Q: The target is HyaD, a bacterial NiFe hydrogenase maturation protease.

Its sequence is: MKILLLGIGNVLYADEGIGVHFVNYITENYQFTHESHQLEMLDGGTLAQGLIPIICQYDYLIVVDTVNANGVDAGEVYFFDFDKAPQEIDWQGSAHEVEMLQTLNMMEMVGDRPKTFVLGVTPTVLEPMTLGLTSKVASAVPLMERTLLSHLAALGFTATRIAEHSIDSLIPDSYKRGVNLGENREDEKHQI

The starting minibinder is: GPSRLEEYEDEQGQVIFDIHRAGEDHRLVAALLDDEDRERLIEAHRQEMQAFVAESLAEEAAAN

Modelled complex:
């Protein structure tokens, strides 16, 4: 069985990048071994349908992204089968969620969609200009990590910790500086 | 609050697991299609709680 751990999101916009940051966090901190199964990791960014040629090579997909859930505070962790999304999940919450939904639906229509799980976290909605991850989402990373490791262990993977990087330490300084849009629009609303 | 695992059906008939470990700020909400995946999630939570209790007992014994 060939498994893909796929990070989705926009790393330039705070919590919208959590899927990519989390997959990098797992890549930098763990090695996974299995007797016969393979696990691969990918920064999918916002490539959407451009990912189809890659995704179709796998039997099993774990998508890591923000999820928007009606009536749910930031930092809550979701783990669900793509075909069994909880009723509170609102797929219209962001452009990359809509595009990923459309991509997976297109693959299902032609019979190419692997067994698909979503590992999600609810983002902080009101702070689009924060550097890196918000504290609510950053503090959810241990639960996201435990959820993923527990699931992979149940599939027979052995996880070996190879480093002790925090997720914040792995976010490049250029991403953090990229949210100072006030400089690019110095005379507009970014200073509020 | 204490650690909990709640299982319920939503209005769409989906089985939801709501899991919150004592002392953590965040909860896990899971919705799994296959019974095998559901059983793995429940067993992982049970094993985690057993390991926590065992560590607490070992720490108490070492202190005596």
């Amino acid at each position: 069985m060939k498994i893909l751990l796929l990070g989705i999101g926009n790393v330039l916009y705070a919590d919208e990048g959590i899927g990519v940051h989390f997959v990098n966090y797992i890549t930098e901190n763990y090695q996974f071994t299995h007797e016969s199964h393979q696990l691969e990791m990918l920064d999918g960014g916002t490539l959407a349908q451009g990912l189809i040629p890659i995704i179709c090579q796998y039997d099993y997909l774990i998508v890591v992204d923000t999820v928007n859930a009606n009536g749910v505070d930031a930092g809550e962790v979701y783990f669900f089968d793509f075909d069994k999304a909880p009723q509170e999940i609102d797929w219209q919450g962001s452009a990359h969620e809509v595009e990923m939904l459309q991509t997976l639906n297109m693959m299902e229509m032609v019979g190419d969609r692997p067994k698909t799980f979503v590992l999600g976290v609810t983002p902080t909605v009101l702070e689009p200009m924060t550097l890196g991850l918000t504290s609510k989402v950053a503090s959810a990373v241990p639960l996201m990590e435990r959820t993923l490791l527990s699931h992979l262990a149940a599939l027979g993977f052995t996880a070996t910790r190879i480093a002790e990087h925090s997720i914040d330490s792995l976010i490049p300084d250029s991403y953090k500086r990229g949210v100072n849009l006030g400089e690019n629009r110095e005379d507009e609303k970014h200073q509020i | 609050g204490p650690s909990r695992l709640e299982e319920y059906e939503d209005e769409q008939g989906q089985v939801i697991f709501d899991i919150h470990r004592a002392g953590e700020d965040h909860r896990l909400v899971a919705a799994l299609l296959d019974d095998e995946d559901r059983e793995r999630l429940i067993e992982a939570h049970r094993q985690e709680m057993q390991a926590f209790v065992a560590e607490s007992l070992a720490e108490e014994a070492a202190a005596n």

A: All the structures and binding effects discussed here are computed predictions, not measurements.

Q: What happens with arginine in place of His26, on the binder's third strand?

A: Predicted affinity decreases, so the starting design remains the baseline. His26 hydrogen-bonds to the target's Ser139 and to the backbone of Gly75, Lys136 and Ala140. Arginine reaches target Leu143 but gives up the bonds to Lys136 and Ala140, and the binder's neighbouring Arg27 loses its hold on target Glu76. The longer side chain probably fits this site less well.

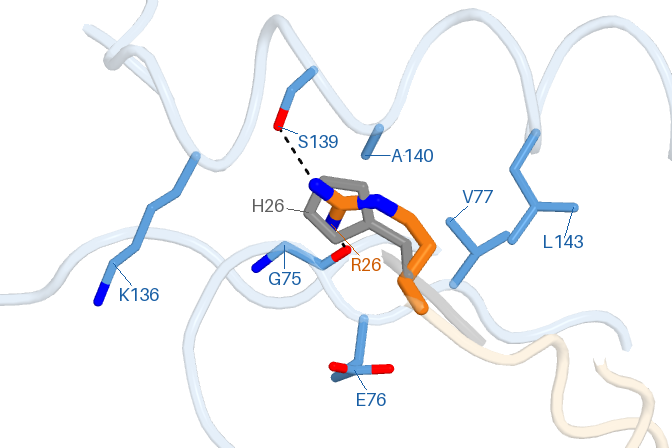
Arginine (orange) in place of His26 (gray), with target residues in blue, including Gly75, Lys136, Ser139 and Ala140. Throughout, dashed lines are the polar contacts of just the one model drawn; a bond that most other predictions lack is treated as absent in the text.

Q: And aspartate in place of Glu24, on the same strand?

A: Predicted affinity is about the same, and the baseline stands. Either acid forms a salt bridge with the target's Arg146, so that pairing seems to tolerate a shorter side chain.

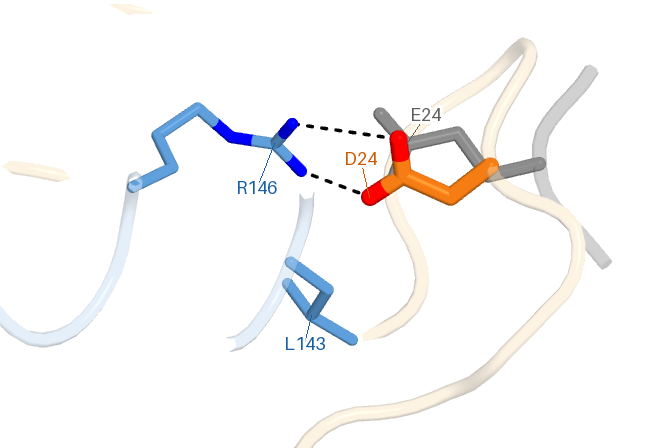
Aspartate in place of Glu24, with target Leu143 and Arg146.

Q: What about glutamine in place of Leu28, further along that strand?

A: This change is expected to reduce affinity sharply. Leu28 lies against the target's Val77, Tyr78, Leu143 and Thr147, a largely hydrophobic patch where strand meets helix. With glutamine, the binder cannot be placed reliably. A likely reason is the cost of burying a polar amide without hydrogen-bond partners.

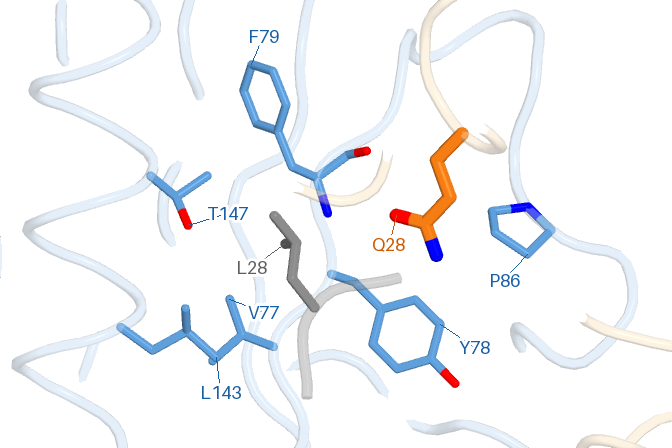
Glutamine in place of Leu28, overlaid on the baseline pose, with target Val77, Tyr78, Leu143 and Thr147.

Q: How does the design with aspartate in place of Ala31 fare?

A: By the model, it is far less likely to bind. Ala31, on the third strand, makes backbone hydrogen bonds with the target's Phe79 and Asp81 and sits against Lys84 and Pro86. The aspartate design has no dependable bound arrangement, perhaps because a larger, charged group disturbs the pairing of the strands.

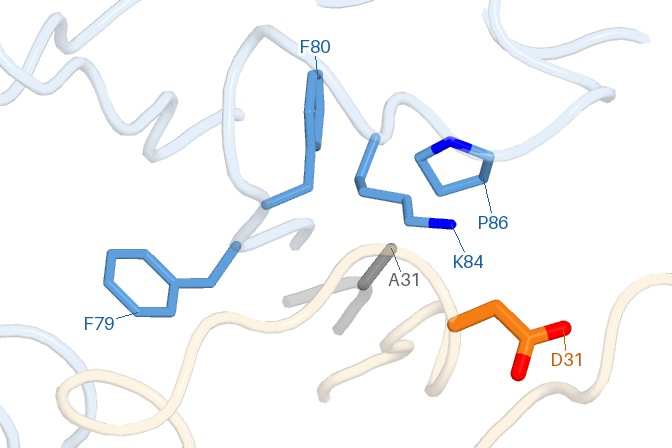
Aspartate in place of Ala31, overlaid on the baseline pose, with target Phe79, Phe80, Lys84 and Pro86.

Q: What does threonine in place of His26 do?

A: It is expected to reduce affinity. The binder's position becomes uncertain, so its new contacts cannot be read. Threonine may be too short to reproduce histidine's hydrogen bonds around target Ser139. Since arginine also falls short, the site seems to favor histidine's shape over polarity alone.

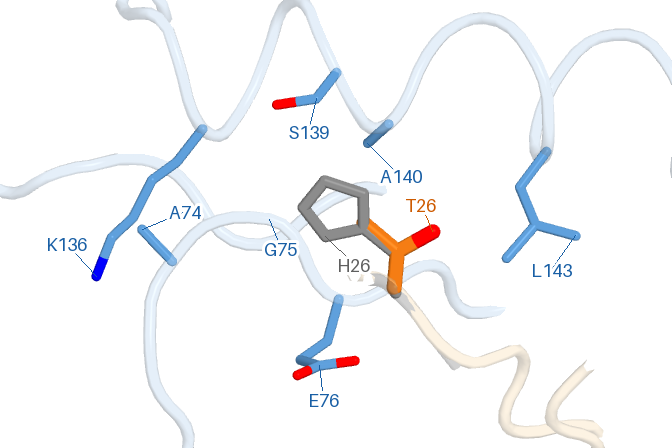
Threonine in place of His26, with target Gly75, Lys136, Ser139 and Ala140.

Q: And asparagine in place of Ala31?

A: Predicted affinity decreases steeply. Where alanine pairs with the target's strand at Phe79 and Asp81, asparagine yields no trustworthy complex. It is about the size of aspartate but neutral, which suggests that charge is not the whole problem here.

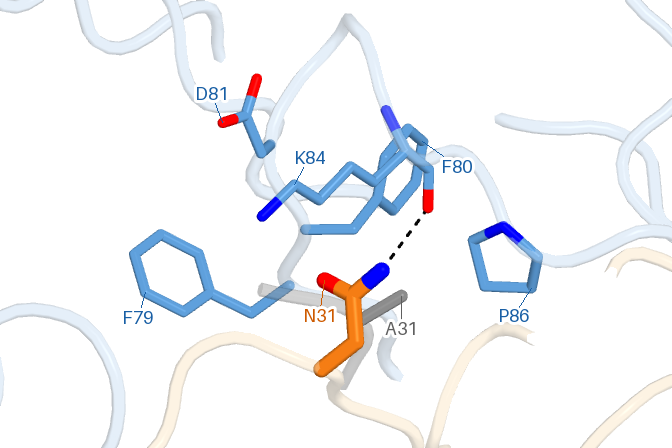
Asparagine in place of Ala31, with target Phe79, Asp81, Lys84 and Pro86.

Q: What about asparagine in place of Leu32, in the loop after that strand?

A: The model makes this design less likely to bind. Leu32 rests on the target's Phe79 and Phe117, whereas asparagine leaves both rings and meets Lys84. Among other shifts, the binder's Leu33 loses contact with target Asp81. A small polar amide is presumably a poor cover for aromatic surface.

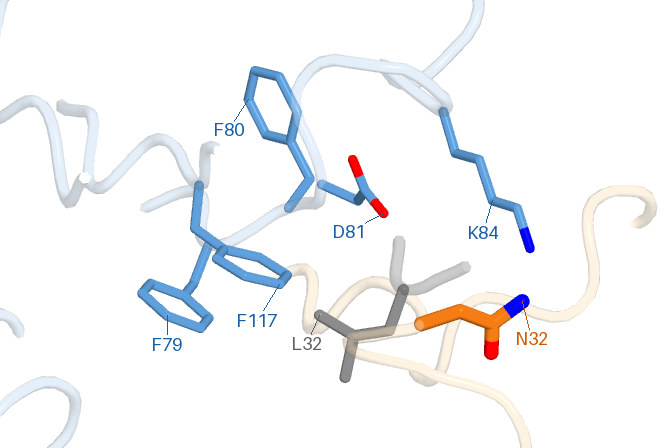
Asparagine in place of Leu32, with target Phe79, Lys84 and Phe117.

Q: How about leucine in place of Ala31?

A: That is expected to reduce affinity greatly, and no reliable picture of the complex emerges. Acidic, neutral polar and hydrophobic replacements all fare badly, and all are larger than alanine. The simplest inference is that there is little room beside the target's Lys84 and Pro86.

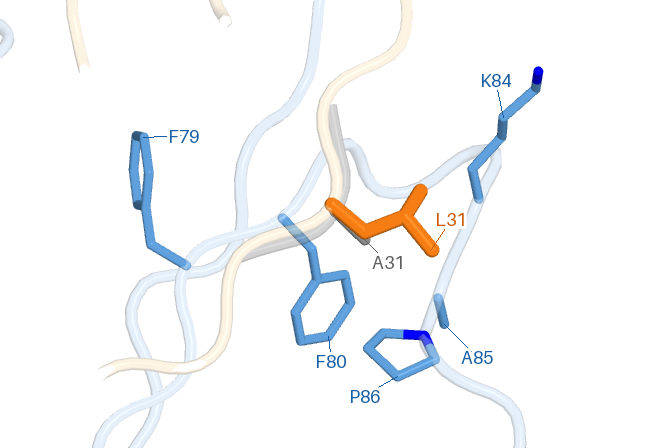
Leucine in place of Ala31, with target Phe79, Phe80, Lys84 and Pro86.

Q: What follows from glutamate in place of Asp34, in the loop before the binder's helix?

A: Predicted affinity is essentially unchanged, and Asp34 stays. Its salt bridge with target Lys115 dwindles to a glancing contact with glutamate, while the binder's Glu11 gains contact with target Gln87. The bridge may contribute little, as is common for charge pairs exposed to water.

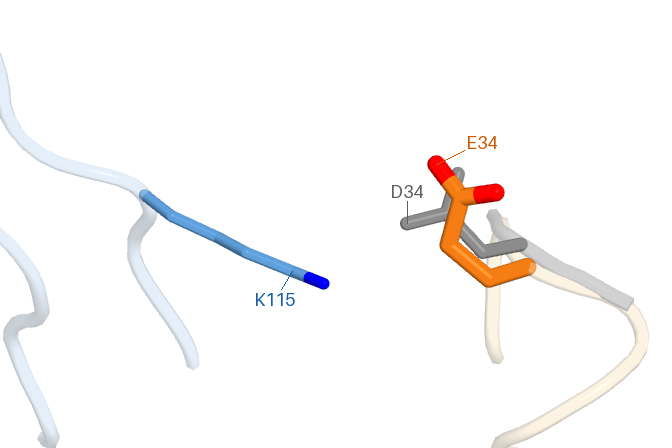
Glutamate in place of Asp34, with target Lys115.

Q: And asparagine in place of Gln12, in the loop between the first two strands?

A: By the model, this design is about as likely to bind as the baseline, which is kept. Gln12 leans on the target's Gln87, and the shorter asparagine only grazes it. The binder's Glu11 settles against Gln87, possibly making up the difference.

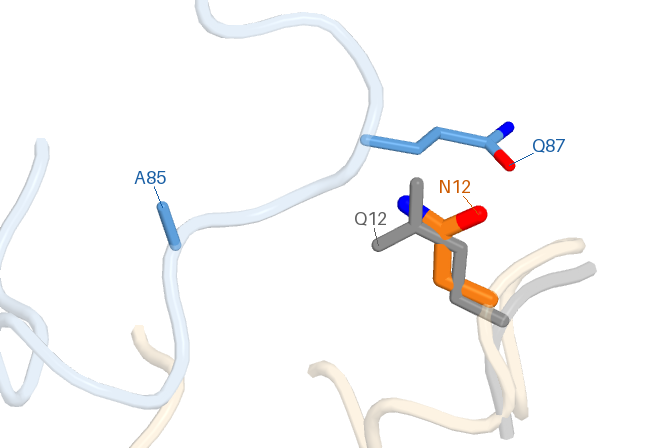
Asparagine in place of Gln12, with target Ala85 and Gln87.

Q: Next door, what about arginine in place of Glu11?

A: Predicted affinity decreases. Both residues hydrogen-bond to the target's Gln87 through their own backbone, so the contacts do not explain the cost of reversing the charge.

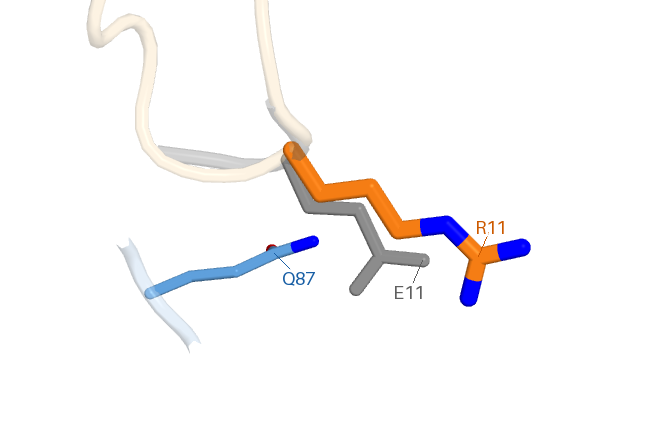
Arginine in place of Glu11, with target Gln87.

Q: What happens with valine in place of Arg21, on the second strand?

A: Predicted affinity increases greatly, and this design becomes the baseline. Arg21 holds a positive charge near the target's Arg146. Valine makes no lasting target contact, so the benefit plausibly comes from removing repulsion, perhaps helped by valine's preference for strands.

The binder also shifts. Its Ile19 now meets target Leu143, its Ala31 meets Phe80, and its Gln14 moves from Lys84 to Pro86. In exchange, binder Glu24 loses its salt bridge to Arg146, and binder His26 its hydrogen bond to Gly75.

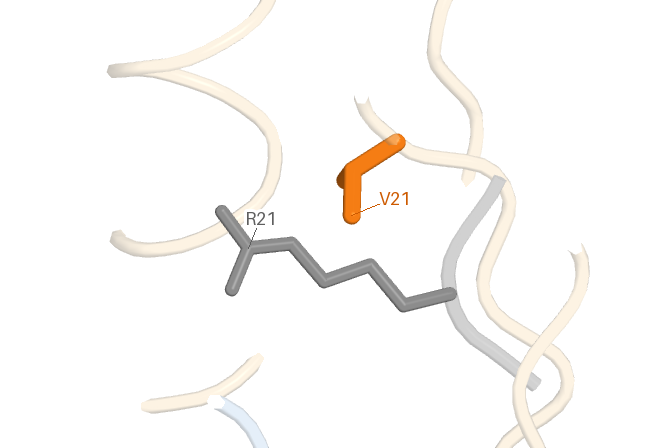
Valine in place of Arg21, with the old binder overlaid on the new pose and no target residue near enough to draw.

Q: How does tryptophan in place of Phe52, in the binder's helix, compare with that baseline?

A: It is expected to enhance affinity, and it joins Val21 in the baseline. Both aromatic residues lie against Pro142, Leu143 and Arg146 on the target's helix, but the broader indole probably covers them more fully. Elsewhere, the binder's Gln12 gains hydrogen bonds to target Glu88 and the backbone of Gln87, which may also contribute.

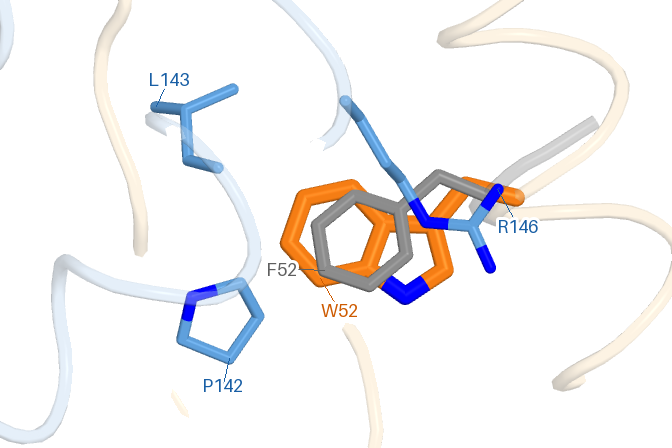
Tryptophan in place of Phe52, with target Pro142, Leu143 and Arg146.

Q: Back on the third strand, what about tyrosine in place of Arg27?

A: Binding becomes much less likely, by the model. In the baseline, Arg27 lies along the target's Glu76 and pairs its backbone with Val77. The tyrosine design cannot be positioned with any certainty. A flexible, positive side chain may suit that acidic neighbour better than a neutral ring does.

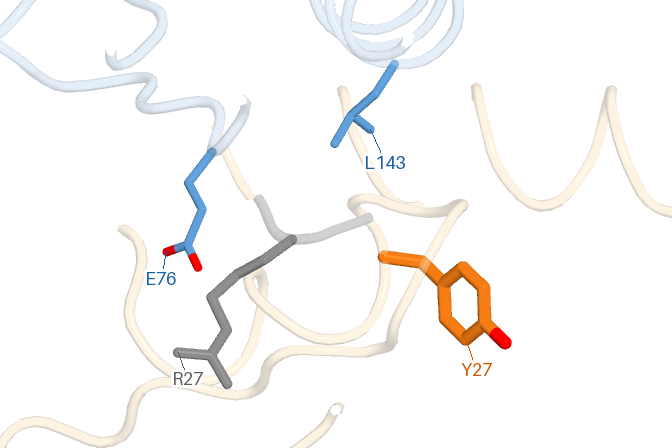
Tyrosine in place of Arg27, overlaid on the baseline pose, with target Glu76 and Leu143.

Q: And alanine in place of Arg27?

A: Predicted affinity again decreases sharply, with no well-defined complex. Alanine could in principle keep the backbone bond to target Val77, and it is too small to crowd anything. Taken with tyrosine, this suggests that the arginine side chain itself matters, perhaps through its reach and charge beside Glu76.

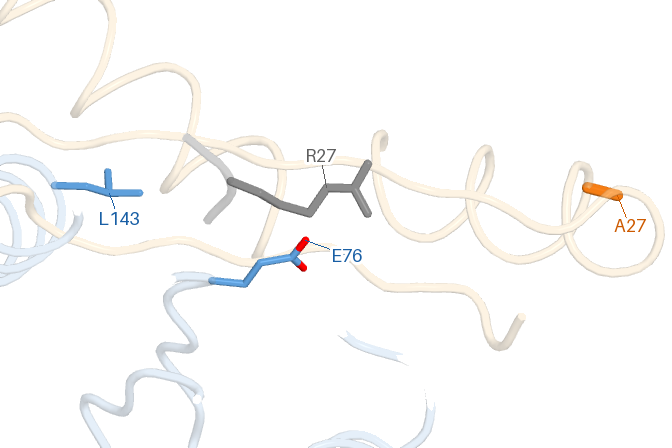
Alanine in place of Arg27, overlaid on the baseline pose, with target Glu76 and Leu143.

Q: What does aspartate in place of Leu32 do?

A: A large reduction in affinity is expected, and the binder's placement is unclear. Aspartate would bring a charge to the target's Phe79 and Phe117, where leucine offers hydrocarbon. Together with the asparagine design, it points to a need for a hydrophobic residue here.

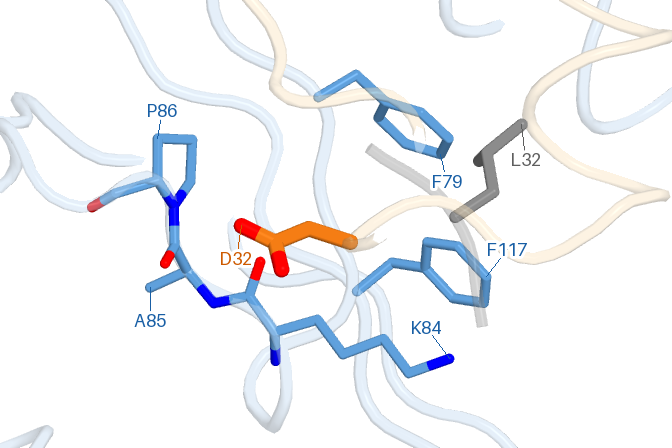
Aspartate in place of Leu32, overlaid on the baseline pose, with target Phe79, Lys84 and Phe117.

Q: What about valine in place of Ala30, on the third strand?

A: Predicted affinity increases, and the change is carried forward. Either residue only brushes the target's Phe79, so direct contact does not explain the gain. The binder's Leu33 picks up target Asp83, while its Asp37 loses a salt bridge with Lys115. Being branched close to the backbone, valine may steady the strand that pairs with the target.

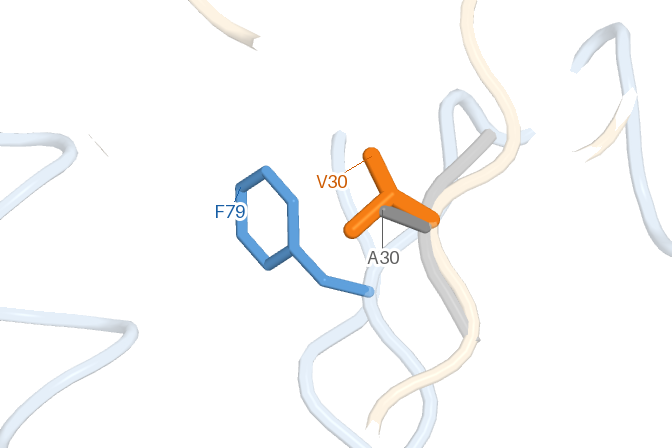
Valine in place of Ala30, with target Phe79.

Q: Which design ranks highest overall?

A: The one combining valine in place of Arg21, valine in place of Ala30 and tryptophan in place of Phe52. By the model, it is far more likely to bind than the starting design, and its interface is predicted with confidence.

Its sequence is: GPSRLEEYEDEQGQVIFDIHVAGEDHRLVVALLDDEDRERLIEAHRQEMQAWVAESLAEEAAAN

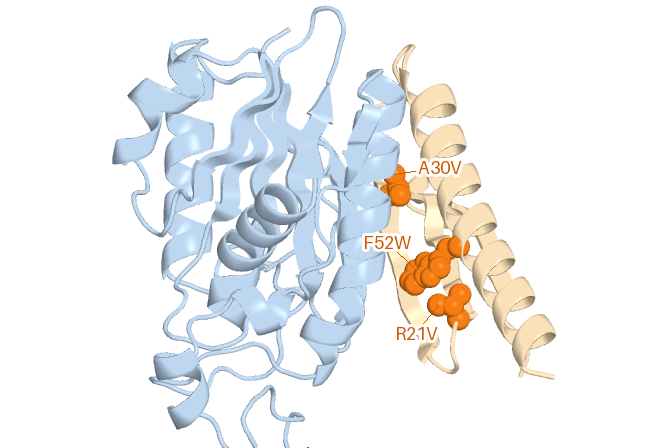
The whole final complex, with the target pale blue, the binder pale orange, and the side chains of Val21, Val30 and Trp52 as orange spheres.

Q: So what does this target want from a binder?

A: The predictions favor a strand that pairs with the target's backbone at Val77, Phe79 and Asp81, through binder positions 27, 29 and 31. Along it, they favor arginine at 27 beside target Glu76, leucine at 28 against Val77, Leu143 and Thr147, valine at 30 and a small alanine at 31. Just beyond, a hydrophobic leucine at 32 covers target Phe79 and Phe117.

Facing the target's helix, they favor a large aromatic at binder position 52 and an uncharged valine at 21, with the binder's Glu48 and Glu55 forming salt bridges to target Arg146. Histidine is preferred at 26 in the starting pose, although it is not among the final contacts.

The predictions argue against a positive charge near target Arg146, polar residues at binder positions 28 and 32, added bulk at 31, replacing Arg27, and arginine at 11. Conservative changes at 12, 24 and 34 make little predicted difference in the starting design.